A small alanine, set on a helix just beyond a cluster of glutamates, marks the site examined here on a DUF4890 domain-containing protein from Flavobacteriaceae. The binder is a nanobody, numbered sequentially along its chain. All structures, and every gain, loss or lack of change reported, are computational estimates rather than measurements.

Target sequence: MKKLLFTLLLIGGMSISAHAQSDKIKEKAAEKTEELNAQIIAGDASLALSDEQKEQLSAIYTEMLTAMKKVRKNDGDQEEMKEARKEYNKRIFGEILTKEQRKARRAGKDE

Starting nanobody: DVQLVESGGGLVQPGGSLRLSCAASESISSKYDMAWYRQGPGEQRELVAVILTSGNTGYADSVKGRFTISRDNAKNMVYLLMSNLRPEDTAVYYCNRVGRTPWGQGTQVTVSS

The two are predicted to dock like this:
């Protein structure tokens, strides 16, 4: 019984992705996740994103892009857009990526 | 939409070499991170090599030291030089912008023991 209630709460949390607009955002989130992975691989291929990390990042990028669209819809300026991204970037680089993956990404991007 | 045409595949003996080419319909090779992928029989498509807009490259562990990705931005070409080929390298090889669809037809590489 309690497991089913927790499952239903999890499903309910996904309701924000129900529209065609959400499909385009999810596609862009997947692109960002793959771009991040390519940057890491270019620095150190052994540190490629796990499937779990890819799933988490795709979800976070979806949330971020949704939040940014809302700021834009409310005539937000560049500072408000930057502030809206800040929380999500902290999660991506501070919680999802390891320190080693962040180092690999920086090395992969360097010219 | 952007079109990518892969070529250069064929039948080769183990230990042999092939050079794959990817012709783009526009100047995308300088604007996007580009990659080669492959899909073996009954397998999922996997990343083989990547070349970033910075010029930096990365390789799957299974091909590191044997494959080289490169590009010629003036010709809108991306290449994959494959050396010391093994039977497990047998696959259809695809070129694309990282993370993007649709896929081209690919080019078949068969390494026959």
């Amino acid at each position: 019984m309690k497991k089913l209630l927790f499952t239903l709460l999890l499903i309910g949390g996904m309701s924000i992705s129900a529209h065609a607009q959400s499909d385009k955002i999810k596609e862009k989130a997947a692109e960002k996740t793959e771009e991040l992975n390519a940057q890491i691989i270019a620095g150190d291929a052994s540190l490629a994103l796990s499937d779990e990390q890819k799933e988490q990042l795709s979800a976070i990028y979806t949330e971020m892009l949704t939040a940014m669209k809302k700021v834009r819809k409310n005539d937000g300026d560049q500072e408000e857009m930057k502030e809206a991204r800040k929380e999500y970037n902290k999660r991506i680089f501070g919680e999802i990526l390891t320190k080693e993956q962040r180092k690999a990404r920086r090395a992969g991007k360097d010219e | 939409d952007v079109q990518l045409v892969e070529s250069g595949g064929g039948l080769v003996q183990p230990g042999g070499s092939l050079r794959l080419s990817c012709a783009a319909s526009e100047s995308i090779s300088s604007k996007y991170d580009m990659a080669w992928y492959r899909q073996g029989p009954g397998e999922q498509r996997e990343l083989v090599a990547v070349i970033l807009t910075s010029g930096n490259t990365g390789y799957a562990d299974s091909v590191k030291g044997r494959f080289t990705i490169s590009r010629d931005n003036a010709k809108n070409m991306v290449y994959l030089l494959m050396s010391n080929l093994r039977p497990e390298d047998t696959a259809v090889y695809y070129c694309n912008r990282v993370g993007r669809t649709p896929w081209g037809q690919g080019t078949q590489v068969t390494v026959s023991s």

That alanine is target Ala38, and the nanobody initially contacts it with Leu52 of CDR2 and Val98 of CDR3. Binder Arg100 forms a salt bridge with target Glu31, while binder Asn56 hydrogen-bonds to the backbone near the target's C-terminus. Each candidate is built on the current lead and compared with it.

The first candidate has alanine in place of Gly58, a CDR2 residue that grazes target Ile41 and Ala42. The mutation is predicted to be severely damaging, and no reliable binding arrangement emerges. Even a methyl group may be too much here, or the backbone may need glycine's flexibility.

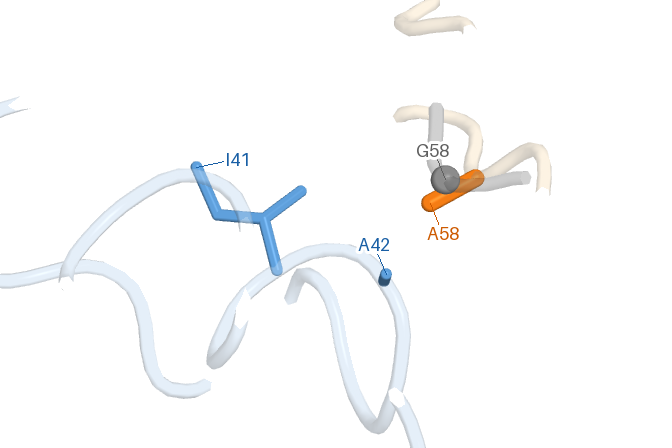
Alanine in place of binder Gly58 near target Ile41 and Ala42, with the old side chain gray, the new one orange and target residues blue. Each close-up shows one of several predicted models, with close polar atoms joined by dashes; the description keeps to bonds found in a majority of the models.

Tyrosine in place of Val50, also in CDR2, alters a residue in light contact with target Ala38 and Ile41. A large predicted loss follows. The complex cannot be modelled with confidence, plausibly because the aromatic ring does not fit between the nanobody and the helix.

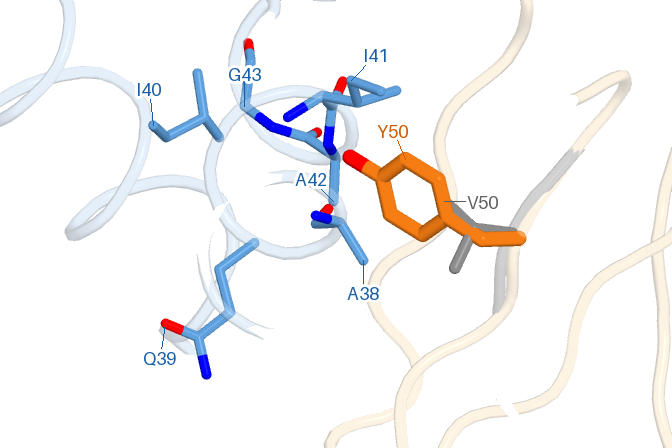
Tyrosine in place of binder Val50, laid onto the earlier design's pose, with target Ala38 through Gly43.

The next mutation puts arginine in place of CDR2 Tyr59, which only brushes target Ile41 and Ala45. It is predicted to be advantageous, and this candidate becomes the current lead. Arginine keeps the same marginal contacts, so they do not explain the gain.

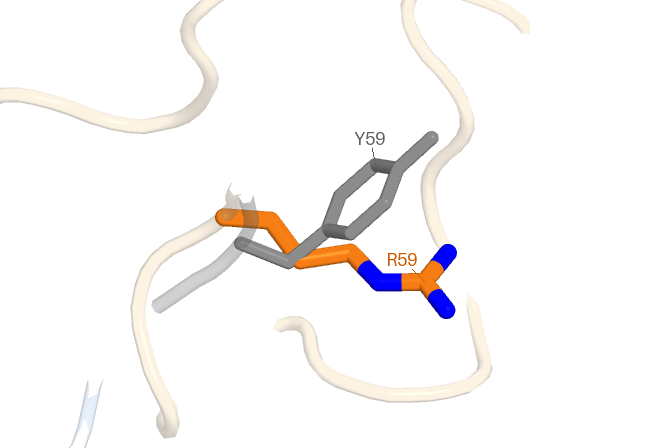
Arginine in place of binder Tyr59, with no target residue close enough to be drawn.

One candidate combines lysine in place of Gly58 with threonine in place of CDR3 Gly99. The first glycine lies lightly against target Ile41 and Ala42, the second against Glu31 and Glu34. The pair brings a large predicted loss and leaves the binding mode uncertain. Either mutation could be responsible, although the alanine result already suggests little tolerance at position 58.

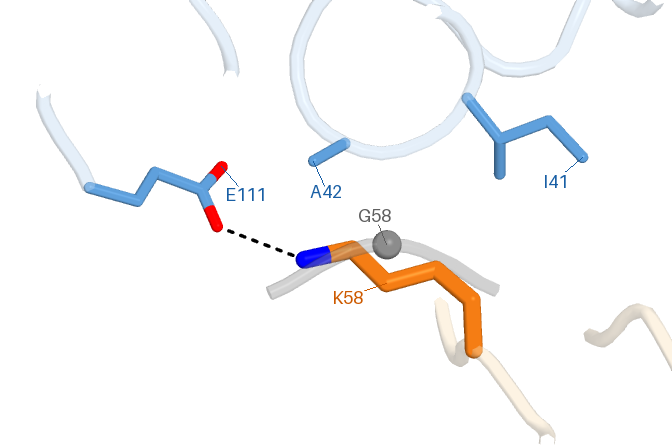
Lysine in place of binder Gly58, with target Ile41, Ala42 and Glu111.

Aspartate in place of Asn56 changes a CDR2 residue that hydrogen-bonds to the backbone of target Ala107 and Gly108 and rests against Gly108 and Glu111. This is predicted to be highly damaging, with no dependable model of the complex. Aspartate is similar in shape but cannot donate a side-chain hydrogen bond, and its charge may be repelled by target Asp110 and Glu111.

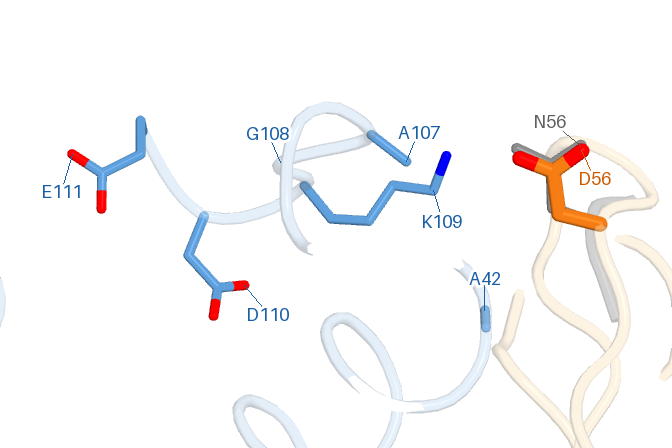
Aspartate in place of binder Asn56, with target Ala42 and Ala107 through Glu111.

Arginine in place of Gly58 is tested alone, at the position that skims target Ile41 and Ala42. The predicted loss is large, and the nanobody finds no convincing placement. With both a small and a long side chain faring badly, a need for glycine itself is the simplest inference.

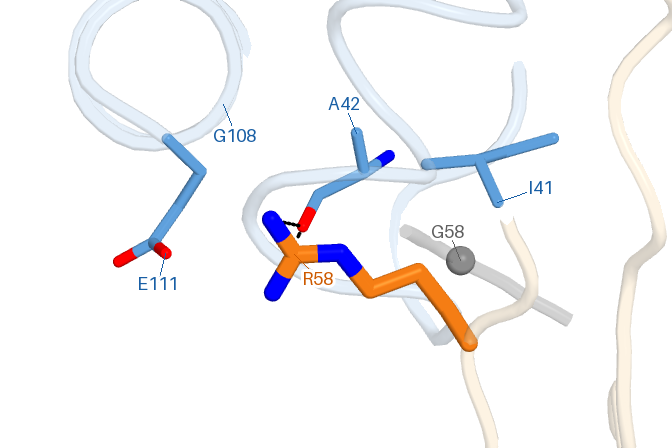
Arginine in place of binder Gly58, with target Ile41, Ala42, Gly108 and Glu111.

Leucine in place of Gly99 adds a hydrophobic side chain where CDR3 lightly meets target Glu31 and Glu34. The result is a predicted loss. The nanobody adopts a different pose, with Leu99 against target Ser50, which suggests that the original arrangement accommodates leucine poorly beside the glutamates.

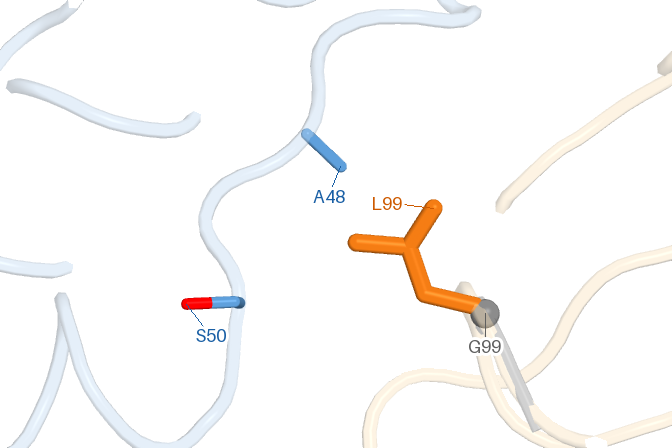
Leucine in place of binder Gly99, with the old binder laid onto the new pose and target Ala48 and Ser50 drawn.

Phenylalanine in place of Arg59 is paired with asparagine in place of CDR3 Arg100. Arg59 has only glancing contact with target Ile41 and Ala45, whereas Arg100 lies against Glu31 and forms a salt bridge with it. Together the mutations are predicted to be damaging. Phe59 retains the faint contacts, and Asn100 makes no consistent ones. Losing the salt bridge, or two positive charges near an acidic surface, may contribute, but the effects cannot be separated.

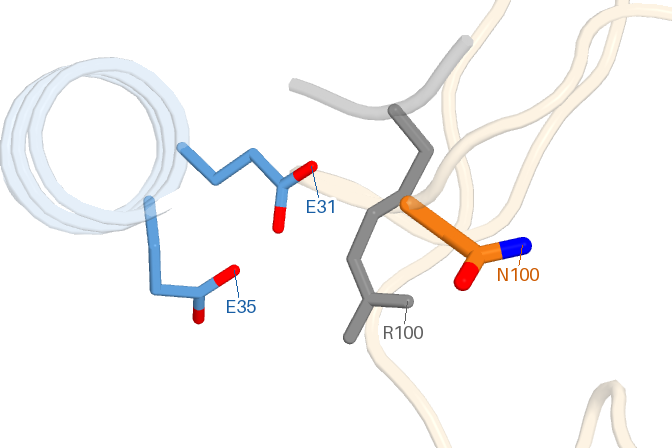
Asparagine in place of binder Arg100, with target Glu31 and Glu35.

Another candidate carries isoleucine in place of Leu52 and proline in place of Gly99. Leu52 nestles against target Ala38, Gln39, Ala42 and Gly108, while Gly99 grazes Glu31 and Glu34. A large predicted loss results, without a credible bound structure. Isoleucine branches closer to the backbone and proline restricts the loop, so either could disturb the fit.

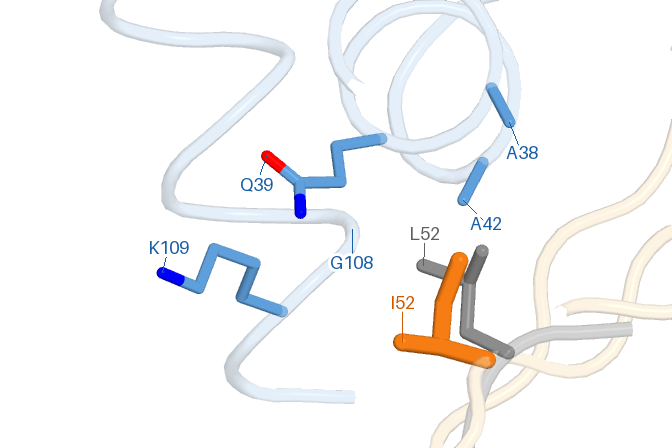
Isoleucine in place of binder Leu52, with target Ala38, Gln39, Ala42, Gly108 and Lys109.

Phenylalanine in place of Leu52 is a single mutation at the same contact with target Ala38, Gln39, Ala42 and Gly108. It is predicted to be strongly damaging, and the pose becomes uncertain. Since both side chains are hydrophobic, size and shape probably matter in this space between two target segments.

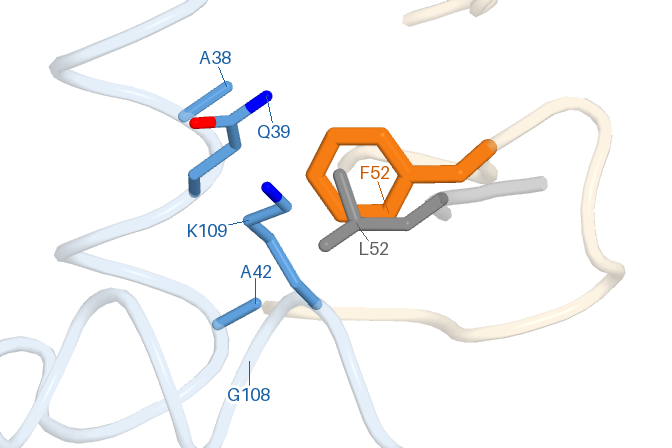
Phenylalanine in place of binder Leu52, with target Ala38, Gln39, Ala42, Gly108 and Lys109.

Valine in place of Leu52 comes with asparagine in place of Arg100, altering both the residue wedged among target Ala38, Gln39, Ala42 and Gly108 and the salt-bridge partner of Glu31. The outcome is a predicted loss. Val52 reaches only Ala42, and Asn100 scarcely meets Glu31. Elsewhere, binder Val50 settles against target Ile41 and binder Arg97 takes up a salt bridge with Glu31. Reduced packing at position 52 is a plausible cause, though it is not isolated.

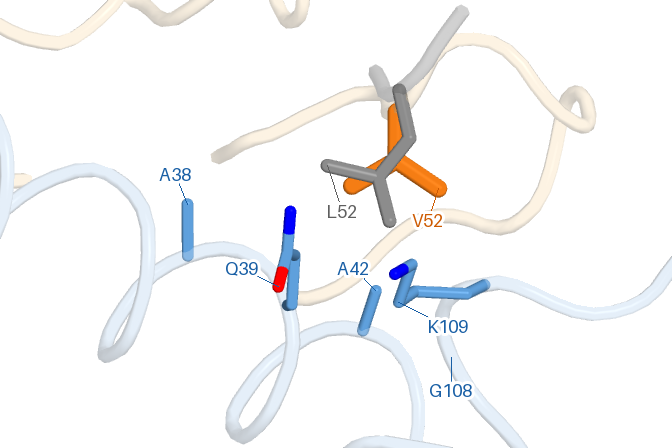
Valine in place of binder Leu52, with target Ala38, Gln39, Ala42, Gly108 and Lys109.

Glycine in place of Asp33 is combined with tyrosine in place of Leu52. Asp33, in CDR1, has no persistent target contact, while Leu52 touches target Ala38, Gln39, Ala42 and Gly108. The combination is predicted to be severely damaging and yields no trustworthy pose. Crowding by the ring would agree with the phenylalanine result, but the glycine may also contribute.

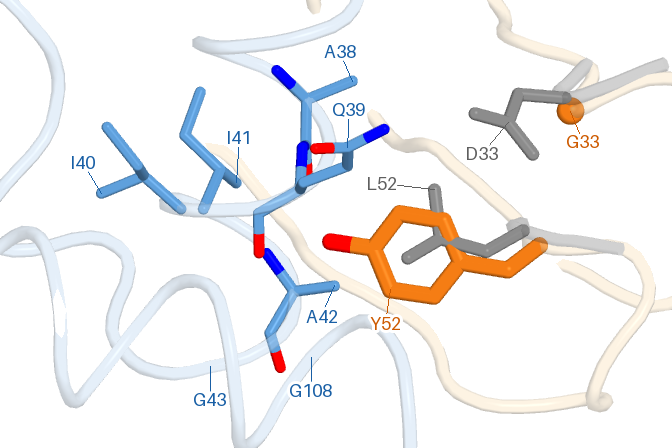
Tyrosine in place of binder Leu52 and glycine in place of Asp33, laid onto the earlier design's pose, with target Ala38 through Gly43 and Gly108.

Glycine in place of Val98 removes a CDR3 side chain that sits against target Glu34, Glu35 and Ala38. The predicted loss is large, and no well-defined complex remains. Valine probably covers the alanine and the nonpolar stems of the glutamates, and it may also steady the loop.

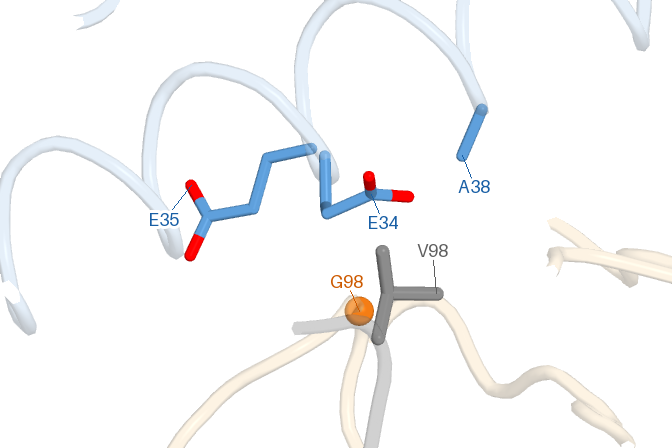
Glycine in place of binder Val98, with target Glu34, Glu35 and Ala38.

Asparagine in place of Ser54 lengthens a CDR2 residue that just reaches target Gly108 and Lys109. This gives a predicted gain, and the candidate becomes the current lead. Asn54 hydrogen-bonds to the backbone of both residues, although binder Asn56 no longer packs against Gly108. The longer amide side chain seems better able to reach the main chain at this helix end.

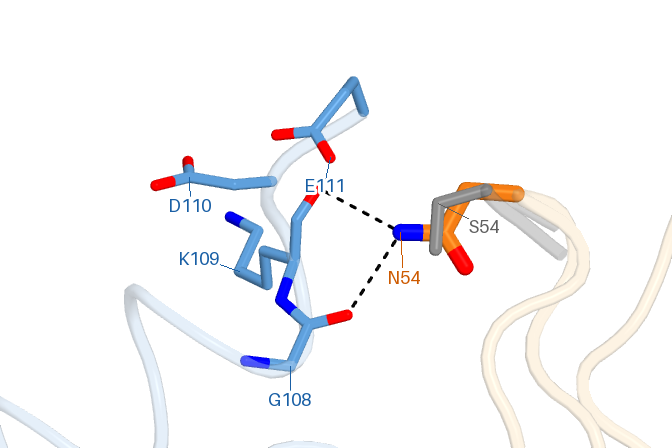
Asparagine in place of binder Ser54, with target Gly108, Lys109, Asp110 and Glu111.

Tyrosine in place of Asp33 is tested together with asparagine in place of Arg100. Asp33 makes no lasting contact, and Arg100 pairs with target Glu31. The combination is predicted to be advantageous, and both mutations pass into the current lead. Tyr33 lies across target Glu35, Ala38 and Gln39 and hydrogen-bonds to Gln39, while Asn100 makes no stable contact. Binder Val50 loses its contact with Ala38, and Asn54 its bond to Gly108. The new aromatic contact may outweigh these losses, but this candidate alone cannot apportion the credit.

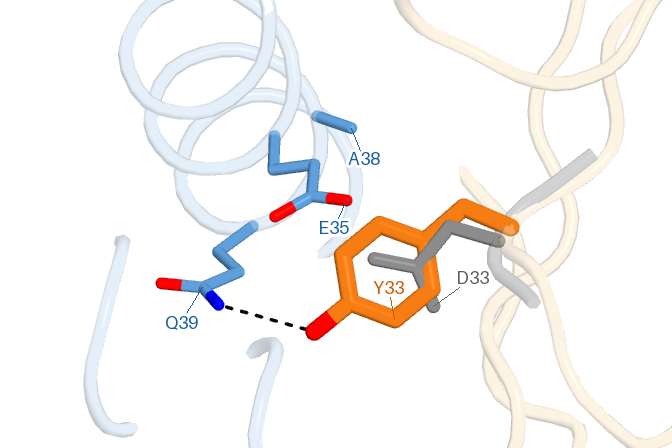
Tyrosine in place of binder Asp33, with target Glu35, Ala38 and Gln39.

Aspartate in place of Tyr33, with Asn100 retained, reverts the residue that covers target Glu35, Ala38 and Gln39 and bonds to Gln39. The reversion brings a predicted loss. Asp33 again lacks a consistent contact, although binder Asn54 regains its bond to the Gly108 backbone and Arg97 forms a salt bridge with Glu31. This comparison isolates the benefit of tyrosine, which probably reflects its ring packing on the helix and its hydrogen bond.

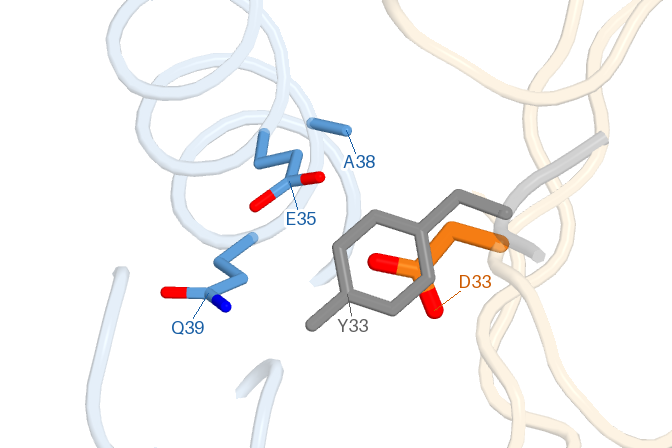
Aspartate in place of binder Tyr33, with target Glu35, Ala38 and Gln39.

The best design overall therefore carries Tyr33, Asn54, Arg59 and Asn100. It represents a large predicted gain over the starting nanobody, and its interface is modelled with moderate confidence.

Final nanobody: DVQLVESGGGLVQPGGSLRLSCAASESISSKYYMAWYRQGPGEQRELVAVILTNGNTGRADSVKGRFTISRDNAKNMVYLLMSNLRPEDTAVYYCNRVGNTPWGQGTQVTVSS

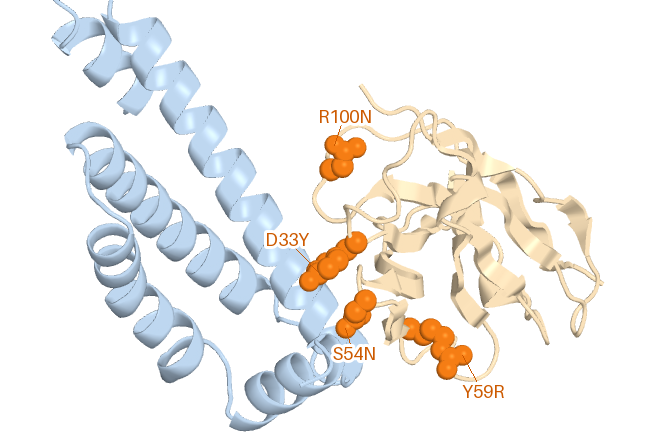
The whole final complex, with the target pale blue, the binder pale orange and side chains that differ from the start shown as orange spheres.

The predictions favor a binder that closely covers the target helix from Glu34 to Ala42. Three binder residues converge on Ala38: a tyrosine at 33 that also hydrogen-bonds to Gln39, a leucine at 52 that extends to Ala42, and a compact valine at 98 that contacts Glu34 and Glu35. Binder Val50 and framework Leu47 pack against target Ile41, and framework Asp61 touches Ser46. Near the target's C-terminus, neutral amides are preferred, with binder Asn54 bonding to the Lys109 backbone and Asn56 to that of Gly108.

Arginine is favored over tyrosine at binder position 59, for reasons the contacts leave open. The best design does without the salt bridge from position 100 to target Glu31, though Asn100 is not shown to help on its own. The predictions argue for keeping glycine at 58 and, on thinner evidence, at 99. They argue against aromatic rings at 50 and 52, a negative charge at 56, a return to aspartate at 33, and removal of the side chain at 98.